# Nanobody design against the UPF0235 protein C0J27_04235

Target, UPF0235 protein C0J27_04235 from Candidatus Dependentiae: MALRLEIKVVPCSGKLHFALDKQQRLKCYLKAAPQDGQANYELIKFIAKSCGVTQADVDIVAGLISRNKVLLITTCLSYEQFLHKVGLEKQVEIF

Starting nanobody (VHH), 113 residues: QVQLVESGGGLVQPGRSLRLSCAASGYPLSLHATAWYRQAPGKQRELVASIYSSGSTEYADSVKGRFTISRDNGKNTVYLQMNSLKPEDTAVYYCNVASMPYWGQGTQVTVSS

In silico complex, binder last:
Amino acid sequence: MALRLEIKVVPCSGKLHFALDKQQRLKCYLKAAPQDGQANYELIKFIAKSCGVTQADVDIVAGLISRNKVLLITTCLSYEQFLHKVGLEKQVEIF
Amino acid sequence: QVQLVESGGGLVQPGRSLRLSCAASGYPLSLHATAWYRQAPGKQRELVASIYSSGSTEYADSVKGRFTISRDNGKNTVYLQMNSLKPEDTAVYYCNVASMPYWGQGTQVTVSS
Repeated sequence: MALRLEIKVVPCSGKLHFALDKQQRLKCYLKAAPQDGQANYELIKFIAKSCGVTQADVDIVAGLISRNKVLLITTCLSYEQFLHKVGLEKQVEIF
Repeated sequence: QVQLVESGGGLVQPGRSLRLSCAASGYPLSLHATAWYRQAPGKQRELVASIYSSGSTEYADSVKGRFTISRDNGKNTVYLQMNSLKPEDTAVYYCNVASMPYWGQGTQVTVSS
């Protein structure tokens, strides 16, 4: 079972956390610099910890040199369960 | 313990080719993205080519059409075929697995007439 995340990374932010933007797209703020793969390594480690899996279960499958990345995570979590686990919820439109 | 060993560098004239190898032990390179980086004297290390677990590839604009990254899963080795080498390709070349903070000593490529 695998979870596919499309994520925009923001390196050198001084914080390590997830957020949703106004379009409900997932962002990850990283402390690491973008150089030498530091941000990629920090991202993989943070995703693994957040999902309760090992780093080997987290794969960047597109966008290694881009801020816009696609990850494939070996986990039973759905996207909604992942969001809940990291303290996020999709906005619900109110009529 | 994961080890990455780069080889295949050398001194060549402009326009010639080299093939670099990155042999890994302790980690199947097919599991995660692997990338080649290079560092010229006085500059930051830059990513030049990536190969993903799927086998798909990405390249920096400066090397597109000249460099080809590939992987041999049986040998647990990733290659960088460098054609039409230019003096600006002169650098130490490193491979790295994206999920790991490990760097080898690299292999020197020098392109000079």

## The site

The site comprised a target strand (V58 to A62), the following loop (G63 to I65), helical residues including Y41, I44, Q55 and A56, and another loop (Q35 to G37). The nanobody's CDR1 and CDR2 lay along the strand and L64 loop, its CDR3 met the helices, and its framework reached both loops. Numbering is sequential along each chain, not an antibody scheme.

All structures and binding outcomes here are model predictions, and experiments might show something different. Each variant was made from the best design up to that point, the working design, and compared with it.

## CDR1 and CDR2 along the strand

The first mutation, H to Y at position 32 in CDR1, gave a better predicted binder, which became the working design. Like the histidine, the tyrosine packed against target A56 and D59 and hydrogen-bonded to the A56 backbone, but it lacked the bond to the target V58 backbone. The larger ring may have fitted better, though the contacts do not explain the gain.

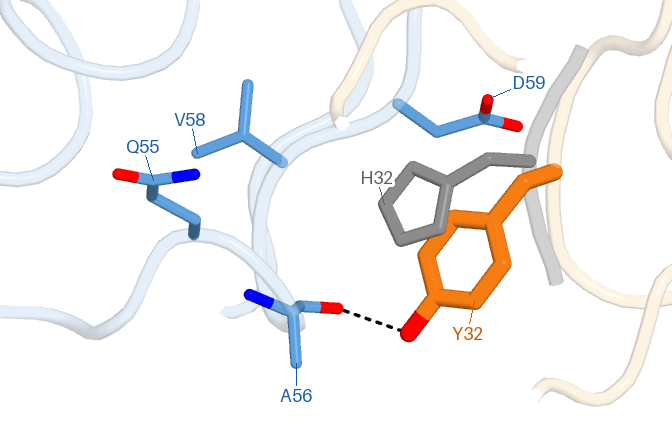
H to Y at position 32 near target Q55, A56, V58 and D59, with the old side chain gray, the new one orange and the target blue. Throughout, dashed lines are the polar contacts of just the one model drawn; only those that persist from model to model count as bonds in the text.

Combining Y to W at position 32, Y to I at 52 in CDR2 and M to G at 100 in CDR3 produced a far poorer predicted binder, with no reliable placement on the target. Binder Y52 had lain against target I60, V61, A62 and L64 and hydrogen-bonded to the G63 and L64 backbone. Isoleucine lacks that reach and polarity, but the other mutations may also have contributed.

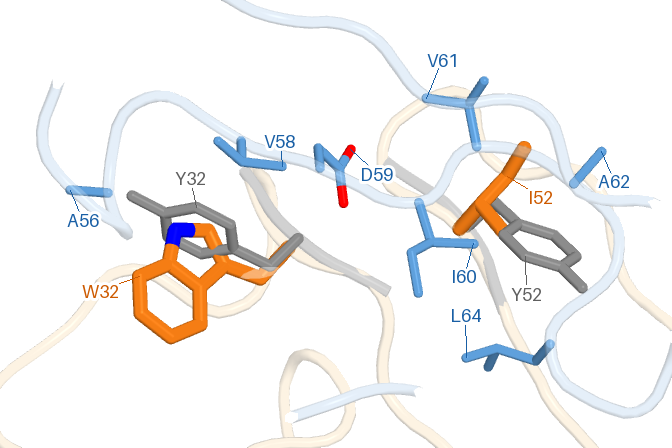
Y to I at 52 and Y to W at 32, overlaid on the earlier pose near target A56, D59, I60 and L64.

With L to V at position 31, A to Q at 35 and Y to F at 52, the variant was a much poorer predicted binder, and its orientation was uncertain. Phenylalanine kept the ring but removed the hydrogen-bonding hydroxyl. Binder L31 and A35 had only grazed target D59 and L64, respectively, so crowding by the longer glutamine was another possible cause.

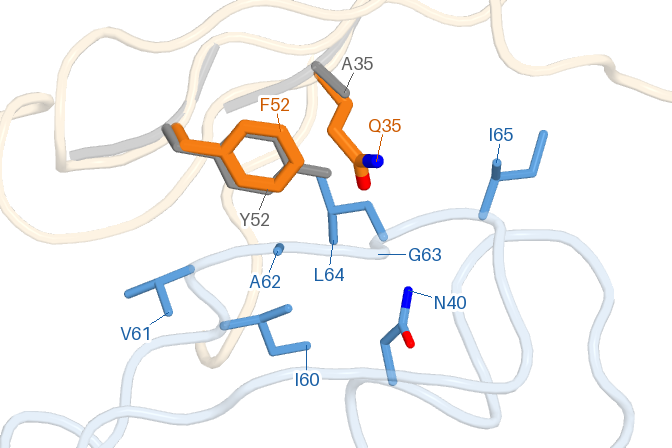
Y to F at 52 and A to Q at 35, overlaid on the earlier pose near target N40, G63 and L64.

Y to V at position 32 alone made a poorer predicted binder. Valine left target A56 and only brushed D59. Backbone hydrogen bonds from binder A33 to target D59 and binder S99 to target Q55 also disappeared, suggesting that a longer, polar side chain here helped seat the neighboring loops.

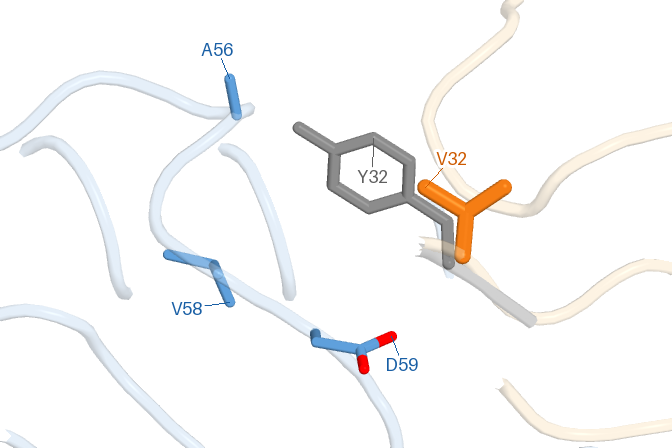
Y to V at position 32, beside target A56, V58 and D59.

Y to K at position 32 with A to P at 98 in CDR3 gave about as good a predicted binder as the working design, which was retained. Lysine kept the bond to the target A56 backbone and packed against A56, V58 and D59, so a ring appeared dispensable. Proline replaced alanine's scattered light contacts with packing on target L64, and binder Y37 met target G37, without net benefit.

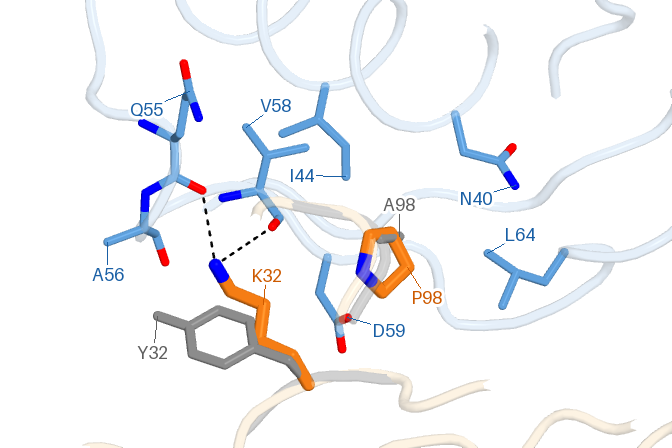
Y to K at 32 and A to P at 98, with target I44, A56, D59 and L64.

A far poorer predicted binder came from L to A at position 31, Y to R at 52 and S to N at 53. No dependable complex was modelled. Flexible, charged arginine plausibly suited the largely nonpolar patch less well than tyrosine, although the serine that hydrogen-bonded to target D59 had been replaced too.

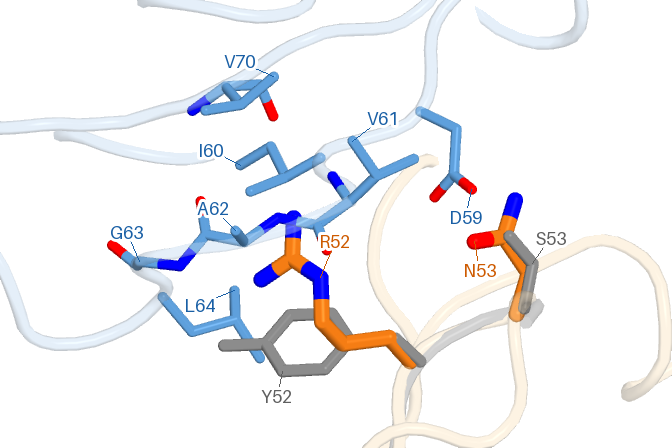
Y to R at 52 and S to N at 53, overlaid on the earlier pose near target D59, V61 and L64.

## The margins of the interface

S to G at position 56 and Y to F at 59, both in CDR2, yielded a better predicted binder and were carried forward. Position 56 had no steady target contact before or after, the phenylalanine just reached target I65, and binder S99 stopped packing on target I44. These contacts did not account for the improvement; glycine may have eased the CDR2 turn.

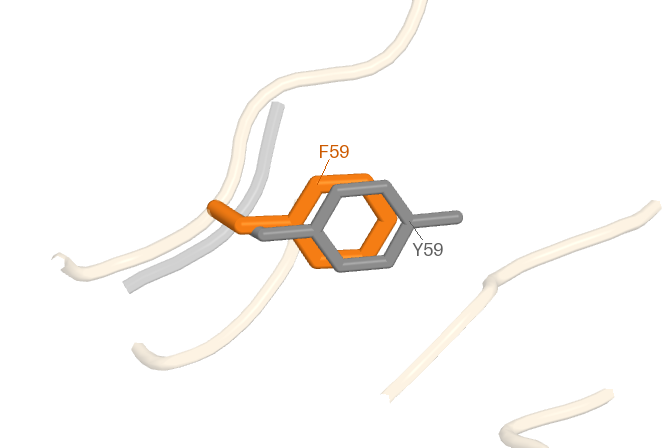
Y to F at position 59, with no target residue close enough to be drawn.

The variant carrying L to H at position 31, Y to R at 52 and A to M at 98 was a far poorer predicted binder and could not be placed with confidence. It again removed the tyrosine from the target strand. Methionine may also have been too large where alanine had sat lightly among target N40, Y41, I44, I60 and L64.

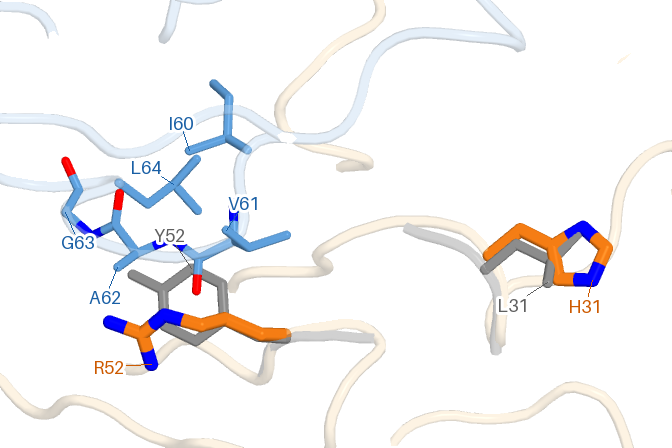
Y to R at 52 and L to H at 31, overlaid on the earlier pose near target I60 to L64.

P to A at position 28, Y to H at 32 and P to G at 101 together made a better predicted binder, the next working design. Position 28 stayed clear of the target, and histidine kept the tyrosine's contacts. Glycine largely gave up proline's packing on target Y41, and binder R45 lost its salt bridge to target D36. However, binder S99 regained target I44 and hydrogen-bonded to the V58 backbone, while binder M100 packed on target A56. Glycine may have let CDR3 settle, but its effect was not isolated.

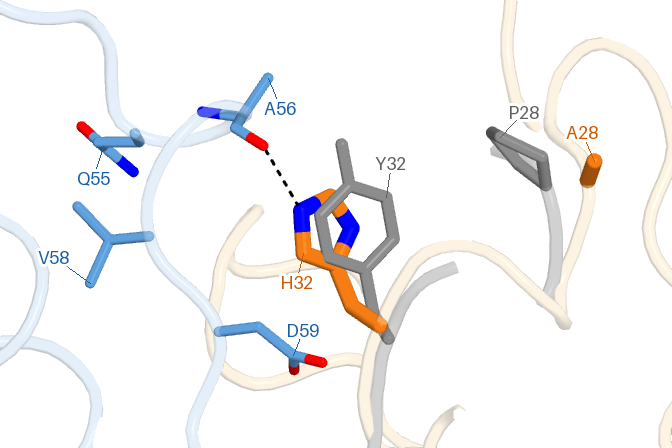
Y to H at 32 and P to A at 28, with target Q55, A56, V58 and D59.

## CDR3 against the helices

On its own, S to L at position 99 gave a poorer predicted binder. Serine had packed on target I44, bonded through its backbone to Q55 and through its hydroxyl to the V58 backbone. Leucine made only glancing contacts, and binder M100 left target A56. New contacts from binder H32 and A33 did not compensate, suggesting that this spot suited a small hydrogen-bonding side chain.

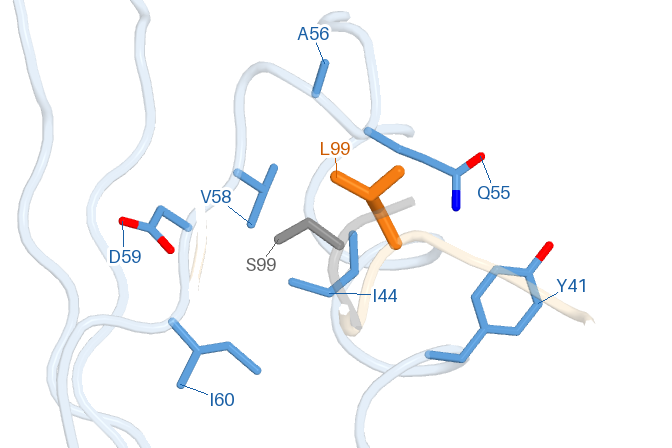
S to L at position 99, among target Y41, I44, Q55 and V58.

Pairing F to I at position 59 with S to P at 99 resulted in a far poorer predicted binder. Isoleucine grazed target I65 as phenylalanine had. Proline kept the target I44 and Q55 contacts but had no hydroxyl for V58, and may have constrained the loop. Binder E58 also traded its bond to the target G63 backbone for packing on I65.

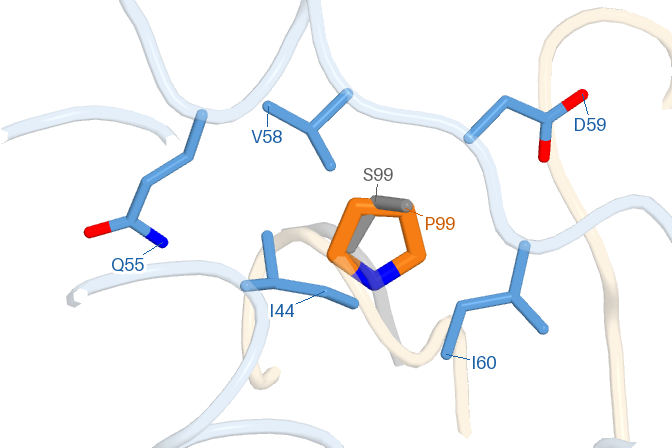
S to P at position 99, with target I44, Q55 and V58.

L to P at position 31 and S to R at 99 made a much poorer predicted binder. Position 31 still only skimmed target D59, while arginine kept the I44 packing but none of serine's hydrogen bonds. Binder H32 lost its bond to target A56 and packing on D59, and binder E58 its bond to target G63. Either mutation could have unseated the loops, and the returning salt bridge from binder R45 to target D36 did not offset this.

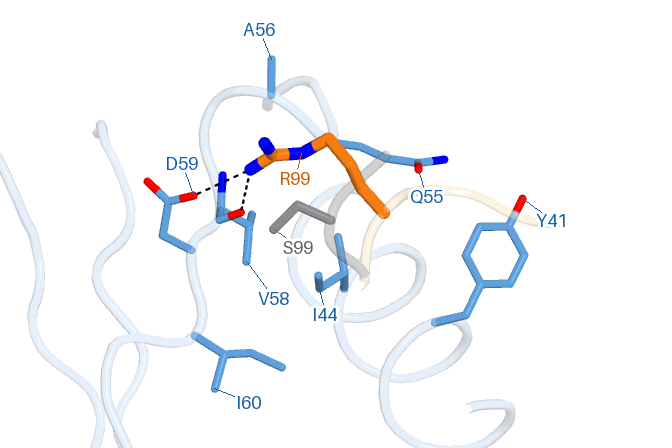
S to R at position 99, near target I44, Q55, V58 and D59.

The variant with S to A at position 50 in CDR2 and G to Y at 101 was a poorer predicted binder. Alanine preserved the packing on target L64, tyrosine gained packing on target Q38 and Y41, and the salt bridge to target D36 returned. Yet binder S99 lost its bond to target V58 and binder M100 left target A56, as though the ring had drawn CDR3 away.

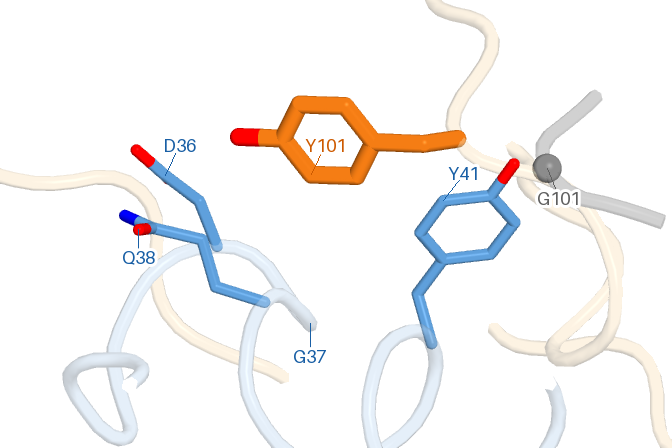
G to Y at position 101, beside target D36, G37, Q38 and Y41.

S to N at position 53, F to Y at 59 and G to Y at 101 gave a far poorer predicted binder. Asparagine lost serine's hydrogen bond to target D59, and position 59 still barely reached target I65. Binder Y101 packed on target G37, Q38 and Y41 and bonded to the D36 backbone, but the same CDR3 contacts with target V58 and A56 vanished. The missing D59 bond may have deepened the decline.

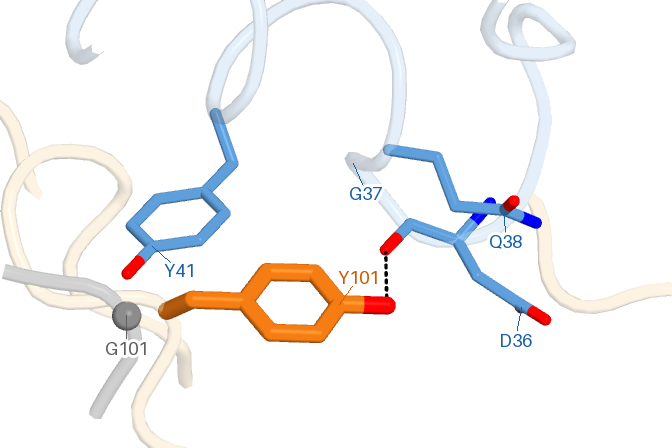
G to Y at position 101, shown with target D36 to Q38 and Y41.

## CDR2 and the L64 loop

Y to G at position 52, S to N at 53 and S to E at 99 left a far poorer predicted binder with no trustworthy bound arrangement. Side chains that had hydrogen-bonded to target G63, L64, D59 and V58 were replaced at once, so no individual cause could be assigned.

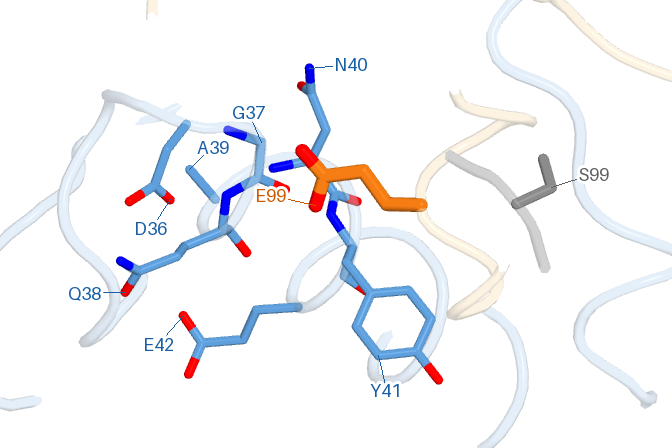
S to E at position 99, overlaid on the earlier pose near target D36 to E42.

A much poorer predicted binder also followed L to Y at position 31, S to I at 50 and G to M at 101. Position 31 remained marginal, and methionine packed on target Q38 and Y41. Isoleucine still met target L64 but may have crowded it, since binder L47 lost that contact. Binder A33 exchanged its backbone bond to target D59 for packing on L64, and binder Y37 left target G37.

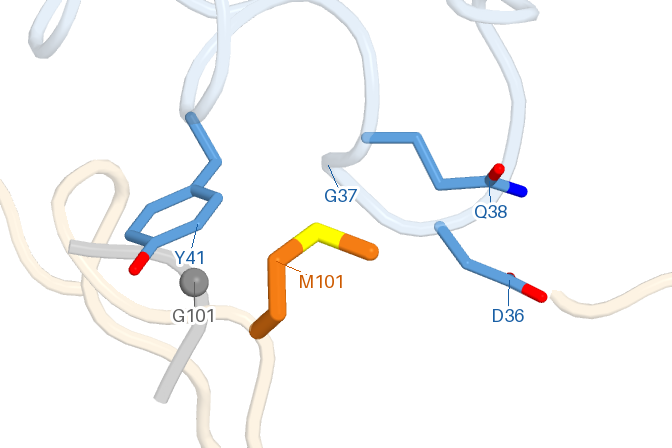
G to M at position 101 near target Q38 and Y41, with the old binder overlaid on the new pose.

With Y to I at position 52, E to R at 58 and S to V at 99, the result was a far poorer predicted binder whose position on the target was unresolved. The replaced tyrosine and glutamate had both bonded to the target G63 backbone, and valine lacked serine's hydroxyl. Any of these changes could have mattered.

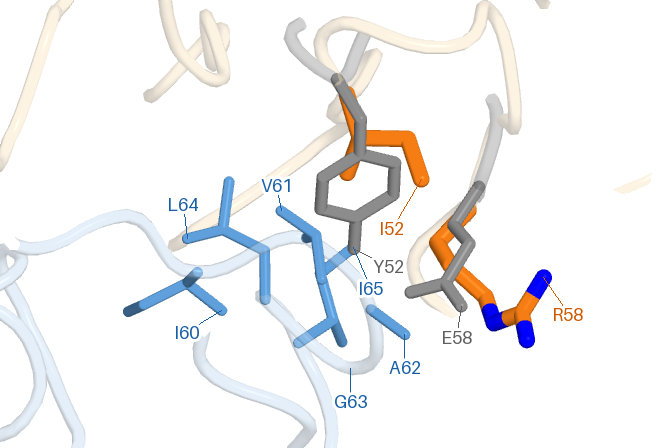
Y to I at 52 and E to R at 58, beside target I60 to I65.

F to I at position 59, made alone, was neither a clearly better nor a clearly poorer predicted binder, and was not kept. Both side chains only brushed target I65. This pointed to proline at 99 as the likely liability in the earlier pairing.

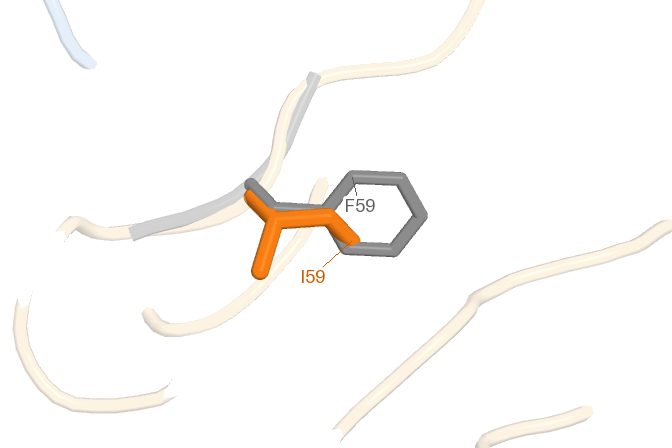
F to I at position 59, with no target residue near enough to be shown.

## The final complex

The best design carried P to A at position 28, S to G at 56, Y to F at 59 and P to G at 101, with histidine restored at 32. It was a far better predicted binder than the start, with a confidently modelled interface.

Final sequence: QVQLVESGGGLVQPGRSLRLSCAASGYALSLHATAWYRQAPGKQRELVASIYSSGGTEFADSVKGRFTISRDNGKNTVYLQMNSLKPEDTAVYYCNVASMGYWGQGTQVTVSS

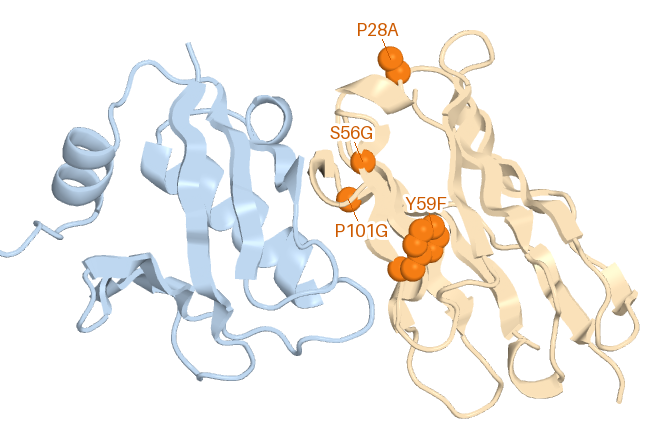
The final complex, with the target pale blue, the binder pale orange and side chains differing from the start as orange spheres.

## What this target wants

The predictions favored hydrogen bonds to the target's exposed backbone, supported by close packing. Binder Y52 supplied both along target I60 to L64. Every variant replacing it lost a reliable pose, although each carried other mutations. Around it, the favored arrangement had binder S53 and the A33 backbone bonding to target D59, binder E58 bonding to target G63, and binder L47 and a small residue at 50 against target L64.

At binder position 32, the predictions favored a side chain able to reach and hydrogen-bond to target A56: tyrosine, histidine and lysine did so, whereas valine fell short. At 99 they favored serine, small enough to sit by target I44 while bonding to Q55 and V58, with binder M100 covering target A56. Binder framework residues Y37, R45 and W103 completed the interface at target D36.

The predictions argued against losing the hydroxyl at binder position 99 and, less directly, against replacing G101 with a bulky residue. Extra packing around target Q38 and Y41, or a salt bridge to D36, never made up for losses along the central strand.